Antibody Fv variants against the methyltransferase UbiE

Target, ubiquinone/menaquinone biosynthesis C-methyltransferase UbiE from Actinomycetes (possibly a single domain): MQADAGALPFADGSFDLACSAYGALPFVADPVQVLREVRRVLRPGGRFVFSVTHPIRWAFPDEPGPEGLSVAASYFDRTPYVEQDEQGRAVYVEHHRTLGDRVRDVVAAGLRLVDLVEPEWPAWNSQEWGGWSPLRGNLIPGTAIFVCVRDQ

Starting Fv: VH: QVQLVQSGAEVKKPGASVKVSCKASGYDFTKHFIHWVRQAPGQGLEWMGYIYPYNGFTKYHQNFKDRVTMTRDTSISTAYMELSRLRSDDTAVYYCARMPRSPYFGPFFFYWGQGTTVTVSS VL: DIVMSQSPSSLSASVGDRVTITCKSSQSLLIIMIGKNDLAWYQQKPGKSPKLLIYWASTRASGVPDRFSGSGSGTDFTLTISSLQPEDFATYYCQQGMGTTTFGQGTKLEIK

Folding the sequences together gives this model.
């Protein structure tokens, strides 16, 4: 099923649980609207669990080796990242939100944040790709998982 | 619009050096790695290394590390690749290329310069 | 370095044909954390720089016709052109970016 994340095709209070793994939130200008729609479709007491690439990674270059541990951008620079086609039209937009921004977005949407999980790098994973490696993963978090509840 | 514009063709003798430039426009030059890839006539693509313009950090492929130097000038948004002690088998087209910054796109080259032909002949 | 082996090294086909090109890697390109394969396909026409066609093994880059598709996982990958056009004459390269960057040796496609 495909729907605009800001206007879900479901009735109020339809679900006990919703999940999103690396979903739409970094790619929308108004994440609070998306979170409000998720809240609307949850029953009271319902839960929303979502993950994003950890916001701290915005401050670092996308390098798996030691240079990827040196700060090379401001964590607080919220200028959207835009990729363009040959005609200069935007084909991808990513909106950086700090960890605090994400928490404020959850609260502004009327959800209660129950837990924020930052998984550690698993010992079995030796893979390197983009900015991901055991070296960086053992020193800076790669994923943030938000556990939210609709109270009323 | 993202553009990578390279310097013109070069003819060199064995033992000389060549310095190819790559001028970037349409984005923040300091935020993206610049990679260098070469292609000998009738051959495939060979990755040479990269530079990170923010701080000048470089990584070179083992086959080139003794002869290649990558630098940049952030004031004119230009990256450079210098290859020394040239041999006839260094005759190739040399490309600069850039990846998107977001890990969502992965380590793939969305943008390429037009190429610089370097001919090494005795 | 991860070795990338393409097959065939060259082929000839007619306009309208379905064409497949394969790429094999010396180790798995599946990134377990995200469920994506670190594999791209490029097209290079004579005298031109390479052009990205497919990334993440199966995602078409912007402006790439939908007759181009990528498939495969792990070590075995395929680029398919569903209905060959005259402008598809080119050499095709696969590329991996796990830790380092390596390219396949290329597949030259000639149109009859």
């Amino acid at each position: 099923m495909q729907a605009d994340a800001g206007a879900l095709p479901f009735a109020d209070g339809s679900f006990d649980l919703a999940c999103s793994a690396y979903g739409a939130l970094p790619f929308v200008a108004d994440p609070v609207q998306v979170l409000r729609e998720v809240r609307r479709v949850l029953r009271p007491g319902g839960r929303f669990v979502f993950s994003v690439t950890h916001p701290i990674r915005w401050a670092f270059p996308d390098e798996p080796g030691p240079e990827g541990l040196s700060v090379a951008a401001s964590y607080f620079d919220r200028t959207p990242y835009v990729e363009q086609d040959e005609q200069g039209r935007a084909v991808y937009v990513e909106h950086h939100r700090t960890l605090g921004d994400r928490v404020r977005d959850v609260v502004a949407a009327g959800l209660r944040l129950v837990d924020l999980v930052e998984p550690e790098w698993p010992a079995w994973n030796s893979q390197e790709w983009g900015g991901w490696s055991p070296l960086r993963g053992n020193l800076i978090p790669g994923t943030a998982i938000f556990v939210c509840v609709r109270d009323q | 619009q993202v553009q990578l514009v390279q310097s013109g063709a070069e003819v060199k003798k064995p033992g000389a050096s060549v310095k190819v430039s790559c001028k970037a426009s349409g984005y923040d030059f300091t935020k993206h790695f610049i990679h260098w890839v070469r292609q000998a006539p009738g051959q495939g693509l060979e990755w040479m290394g990269y530079i990170y313009p923010y701080n000048g950090f470089t990584k070179y492929h083992q086959n080139f590390k003794d002869r290649v130097t990558m630098t940049r000038d952030t004031s004119i948004s230009t990256a450079y690749m210098e290859l020394s002690r040239l041999r006839s088998d260094d005759t190739a087209v040399y490309y600069c290329a850039r990846m998107p910054r977001s890990p969502y796109f992965g380590p793939f080259f969305f943008y390429w310069g037009q190429g610089t032909t370097v001919t090494v002949s005795s | 370095d991860i070795v990338m082996s393409q097959s065939p090294s060259s082929l000839s086909a007619s306009v309208g044909d379905r064409v497949t090109i394969t790429c094999k890697s010396s180790q798995s390109l599946l990134i377990i954390m995200i469920g994506k394969n670190d594999l791209a396909w490029y097209q290079q026409k004579p005298g031109k720089s390479p052009k990205l066609l497919i990334y993440w093994a199966s995602t078409r880059a912007s402006g790439v016709p939908d007759r181009f598709s990528g498939s495969g996982s792990g070590t075995d990958f395929t680029l398919t052109i569903s209905s060959l056009q005259p402008e598809d004459f080119a050499t095709y390269y696969c590329q991996q970016g796990m830790g380092t960057t390596t390219f396949g040796q290329g597949t030259k496609l000639e149109i009859k």

Numbering is sequential along each chain, and residues without a heavy-chain or light-chain label belong to the target. In the starting complex, CDR-H3 lies against strand residues Y81, E83, Y92 and E94. Aromatic side chains from CDR-H1 and CDR-H2 cover a largely acidic stretch comprising P61, D62, E63 and E67. The light chain meets a tryptophan-rich loop that includes W124, Q127, E128, W129 and W132.

All structures and outcomes here come from computation, and no affinity is measured. Each variant is built on the template, meaning the best design up to that point.

1. Heavy-chain F105L with light-chain I31V outperforms the starting design in silico and becomes the template. The CDR-H3 leucine keeps the phenylalanine's contact with Y92 but gives up E83, while the CDR-L1 valine touches W129 as the isoleucine does. Nearby, heavy-chain Y104 leaves Y92 for Y22 and T53, hydrogen bonding to the T53 backbone, and heavy-chain P100 and heavy-chain Y111 lose their packing against E83. The smaller leucine may let the loop settle differently, but this variant alone cannot separate the two substitutions.

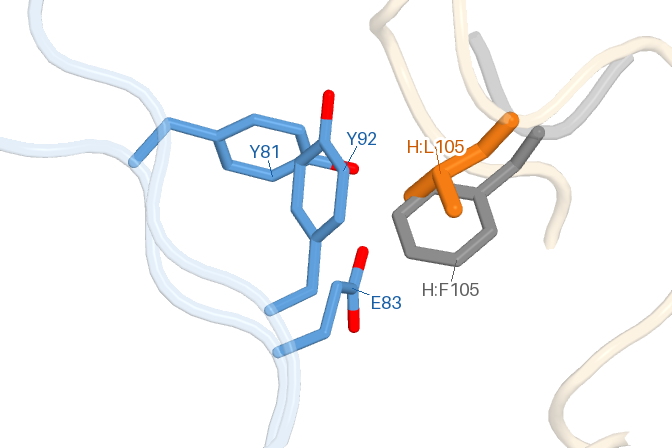
Heavy-chain F105L beside Y81, E83 and Y92, with the old side chain gray, the new one orange and target residues blue. Here and below, any dashes link polar atoms that lie close in one sampled model; only those that persist from model to model count as bonds in the text.

2. Heavy-chain R101M with light-chain G99Y is predicted to be harmless but no help, so the template stays. In CDR-H3, methionine trades the arginine's side-chain contacts with W58 and Y81 for P61 and D62. In CDR-L3, tyrosine adds packing against Q127 and E128. The backbone hydrogen bonds to Y81 and E128 survive, which may help explain the tolerance.

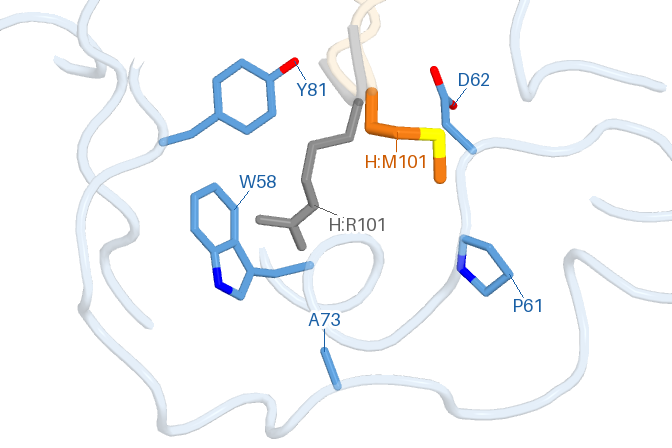
Heavy-chain R101M among W58, P61, D62, A73 and Y81.

3. Light-chain S62R leaves the modelled interaction about the same and is not kept. Serine and arginine both rest against V91 from CDR-L2, and the added charge finds no partner on the target.

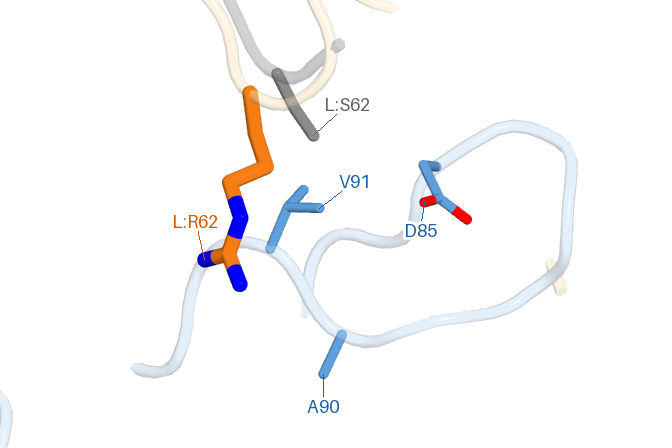
Light-chain S62R near D85, A90 and V91.

4. Heavy-chain P100F comes out level in the prediction, and the template keeps proline. That CDR-H3 proline only grazes Y81 and E83, whereas phenylalanine lies against E83 and Y92. Heavy-chain S102 gains a backbone hydrogen bond to D62 but loses contact with Y81, so gains and losses may cancel.

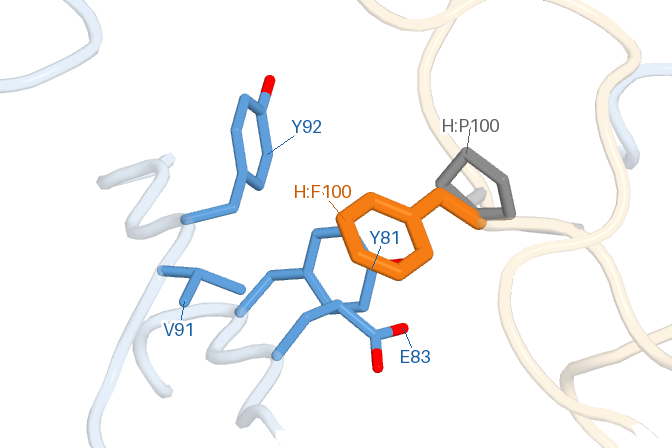
Heavy-chain P100F with Y81, E83, V91 and Y92.

5. Heavy-chain P103H is computed to be neutral and is set aside. Histidine keeps this CDR-H3 proline's contact with T53 and also reaches W132, but light-chain M33 loses its own contact with W132. One binder residue appears simply to take over from another.

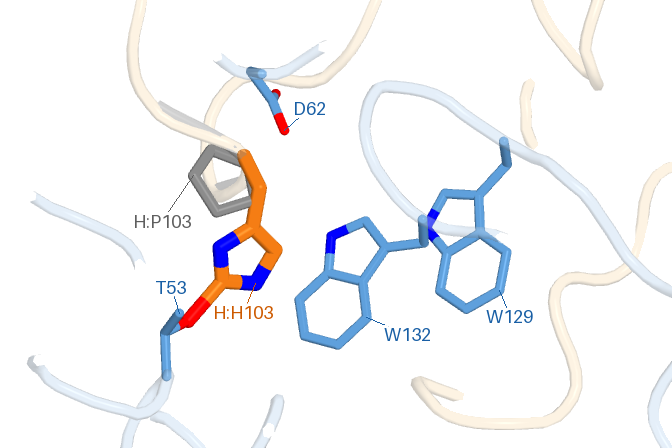
Heavy-chain P103H amid T53, D62, W129 and W132.

6. With light-chain G99H, the modelled interaction gets neither stronger nor weaker, and glycine stays. The glycine's backbone hydrogen bond to E128 gives way to histidine contacts with P64 and E128, while heavy-chain F57 picks up E63. The new packing may compensate for the missing bond.

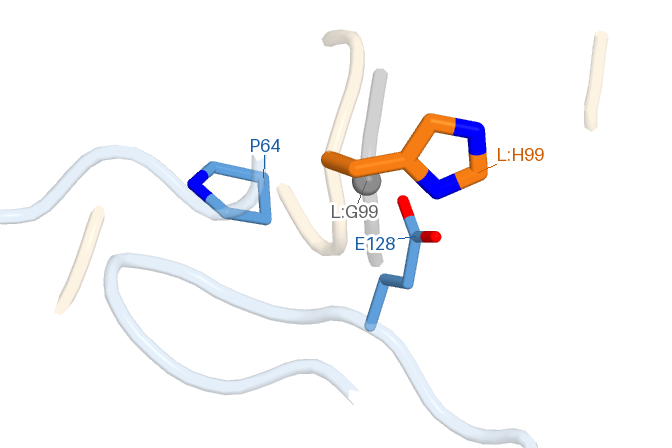
Light-chain G99H next to P64 and E128.

7. Light-chain I34L performs on a par with the template in silico and is not carried forward. Both isomers sit against Y22 and W129 from CDR-L1, consistent with their similar size and hydrophobicity.

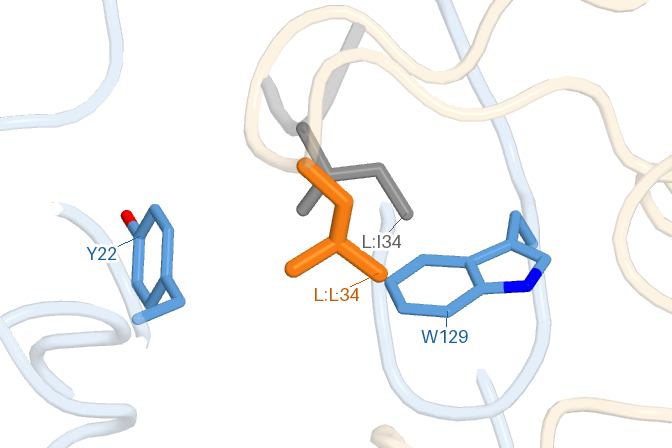
Light-chain I34L alongside Y22 and W129.

8. Heavy-chain H32R with light-chain G99E is computed to be strongly unfavorable, and both are dropped. The CDR-H1 arginine retains the histidine's contact with Y81 and adds a salt bridge to E83, while heavy-chain Y104 regains Y92. The CDR-L3 glutamate loses the backbone hydrogen bond to E128 and scarcely meets that residue. Since variant 6 loses the same bond harmlessly, that loss alone is an unlikely explanation. Glutamate may be repelled by E128, or arginine may compete with heavy-chain R98, which already pairs with E83. Neither substitution is tested alone.

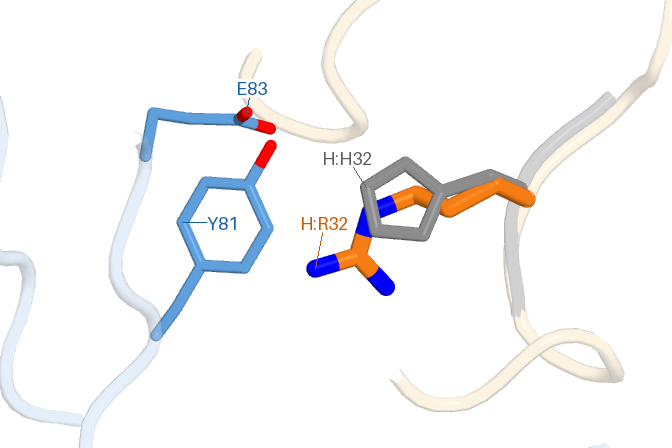
Heavy-chain H32R with Y81 and E83.

9. Heavy-chain Y52K is predicted to be harmful, so the template keeps tyrosine. The CDR-H2 ring lies across P61 and A72. Lysine holds on to P61 and reaches E67, hydrogen bonding to its backbone, but leaves A72. A broad ring probably suits this small nonpolar patch better than a flexible, charged chain, even with acidic residues close by.

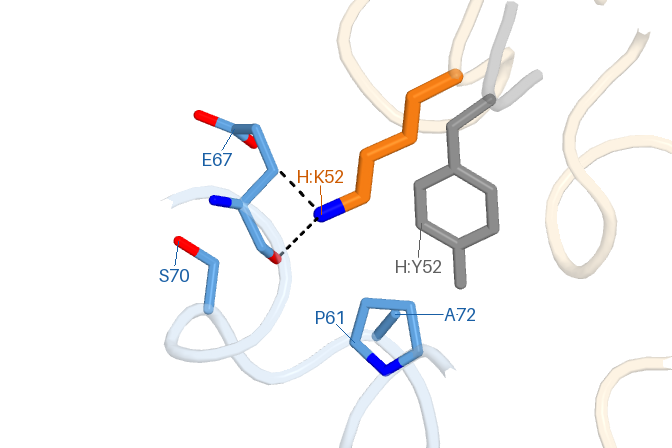
Heavy-chain Y52K near P61, E67, S70 and A72.

10. Light-chain I34F comes out ahead in the prediction and joins the template. Phenylalanine preserves the contacts with Y22 and W129 and extends to T53, and elsewhere heavy-chain F57 gains E63. Given that leucine is neutral here, the benefit plausibly comes from the ring's greater reach and its fit against aromatic neighbors.

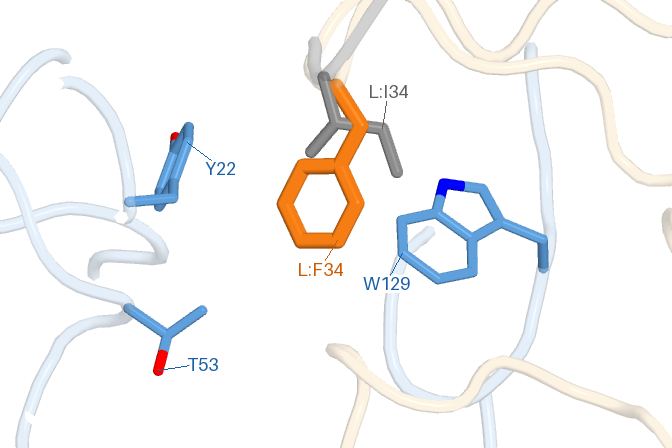
Light-chain I34F with Y22, T53 and W129.

11. Heavy-chain P103E makes little difference to the modelled interaction and is not adopted. In this template the proline touches T53, W129 and W132. Glutamate gives up W132, keeps the others, and adds a hydrogen bond to T53 and a salt bridge to R57. It also sits near the negatively charged D62, which may offset those polar gains.

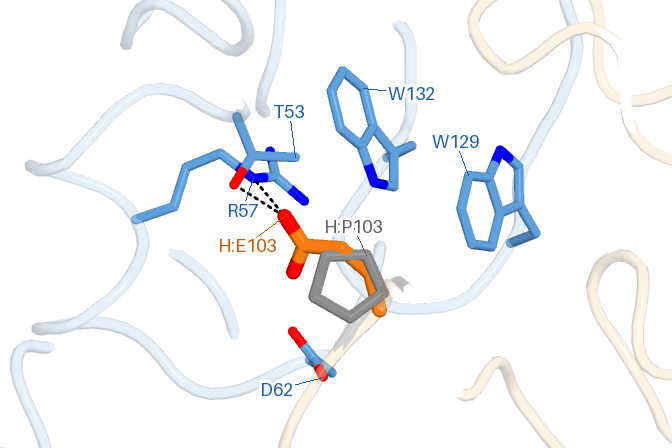
Heavy-chain P103E among T53, R57, D62, W129 and W132.

12. Light-chain V31I, a return to the starting residue, is computed to be neutral, so valine remains. Either side chain contacts W129, although with isoleucine heavy-chain P103 no longer does. This suggests that heavy-chain F105L accounts for the gain in variant 1, with the caveat that the template has since changed.

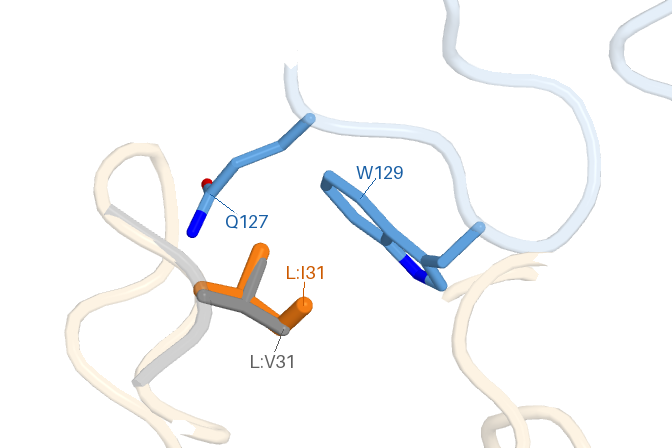
Light-chain V31I beside Q127 and W129.

13. Heavy-chain F57P is predicted to be harmless, without displacing the template. The CDR-H2 phenylalanine spans E63 and E67, whereas proline meets only E67, and heavy-chain K31 gains a contact with A73. The ring's contact with E63 therefore seems dispensable.

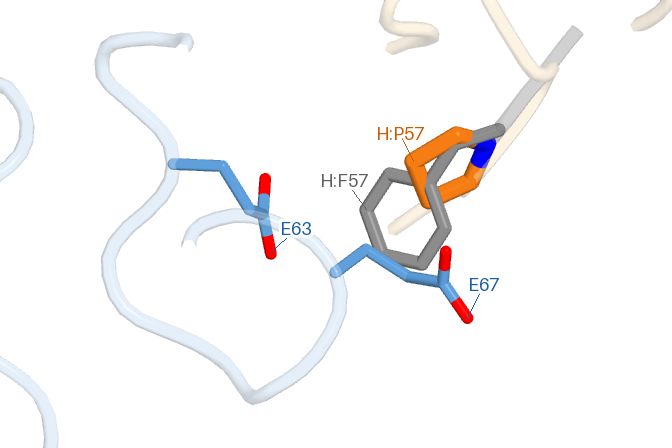
Heavy-chain F57P near E63 and E67.

14. With light-chain D38L, the modelled interaction gets stronger, and the variant becomes the template. The CDR-L1 aspartate only brushes W129, while leucine settles against it. Heavy-chain P107 also comes into contact with W129 and heavy-chain N55 hydrogen bonds to E67, although heavy-chain L105 loses a contact with Y81. Replacing a carboxylate with a nonpolar side chain probably gives the tryptophan a more suitable pocket between the two chains.

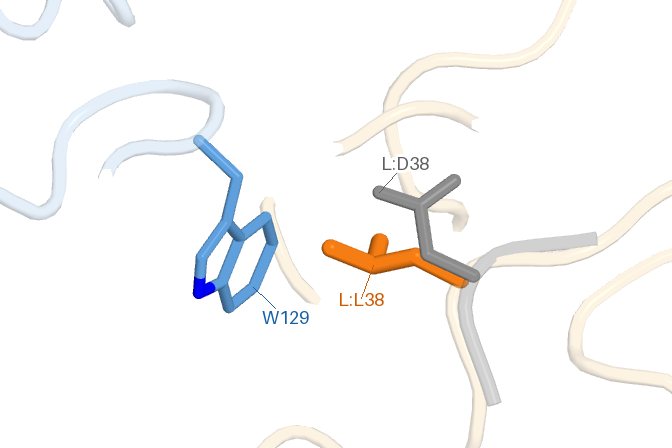
Light-chain D38L next to W129.

The best design overall is variant 14, which carries heavy-chain F105L and the light-chain substitutions I31V, I34F and D38L. It comes out far ahead of the starting Fv in the prediction, and its interface is modelled with confidence.

Final Fv: VH: QVQLVQSGAEVKKPGASVKVSCKASGYDFTKHFIHWVRQAPGQGLEWMGYIYPYNGFTKYHQNFKDRVTMTRDTSISTAYMELSRLRSDDTAVYYCARMPRSPYLGPFFFYWGQGTTVTVSS VL: DIVMSQSPSSLSASVGDRVTITCKSSQSLLVIMFGKNLLAWYQQKPGKSPKLLIYWASTRASGVPDRFSGSGSGTDFTLTISSLQPEDFATYYCQQGMGTTTFGQGTKLEIK

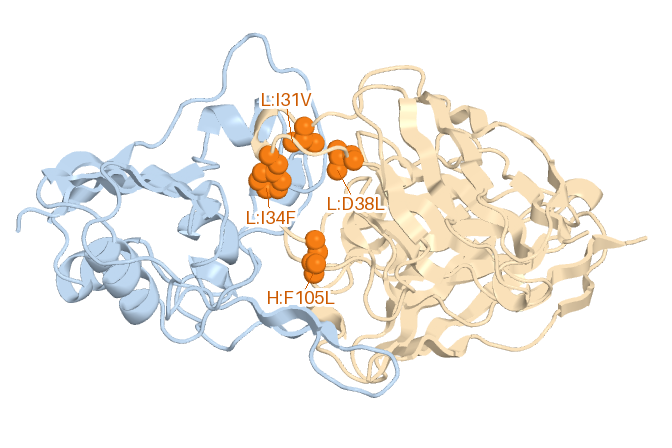
The whole final complex, with the target pale blue, the binder pale orange and side chains that differ from the start as orange spheres.

Against this target, the predictions favor a hydrophobic enclosure for W129. Light-chain position 34 does best with an aromatic ring that also reaches Y22 and T53, and light-chain position 38 with leucine rather than aspartate. Either valine or isoleucine serves at light-chain position 31. In the heavy chain, they favor tyrosine at position 52 over the P61 and A72 patch, and probably leucine at position 105 against Y92, with heavy-chain Y104 engaging Y22 and T53. Polar links in the model include heavy-chain R98 and heavy-chain Y111 to E83, and heavy-chain S102 to Y92 and E94, although no variant tests them.

The predictions argue against lysine at heavy-chain position 52 and, more strongly, against combining arginine at heavy-chain position 32 with glutamate at light-chain position 99. Heavy-chain positions 57, 100, 101 and 103 and light-chain position 62 tolerate the substitutions tried but gain nothing from them. Despite the site's many acidic residues, no variant that introduces a charged side chain comes out ahead, and the predicted gains all come with nonpolar substitutions.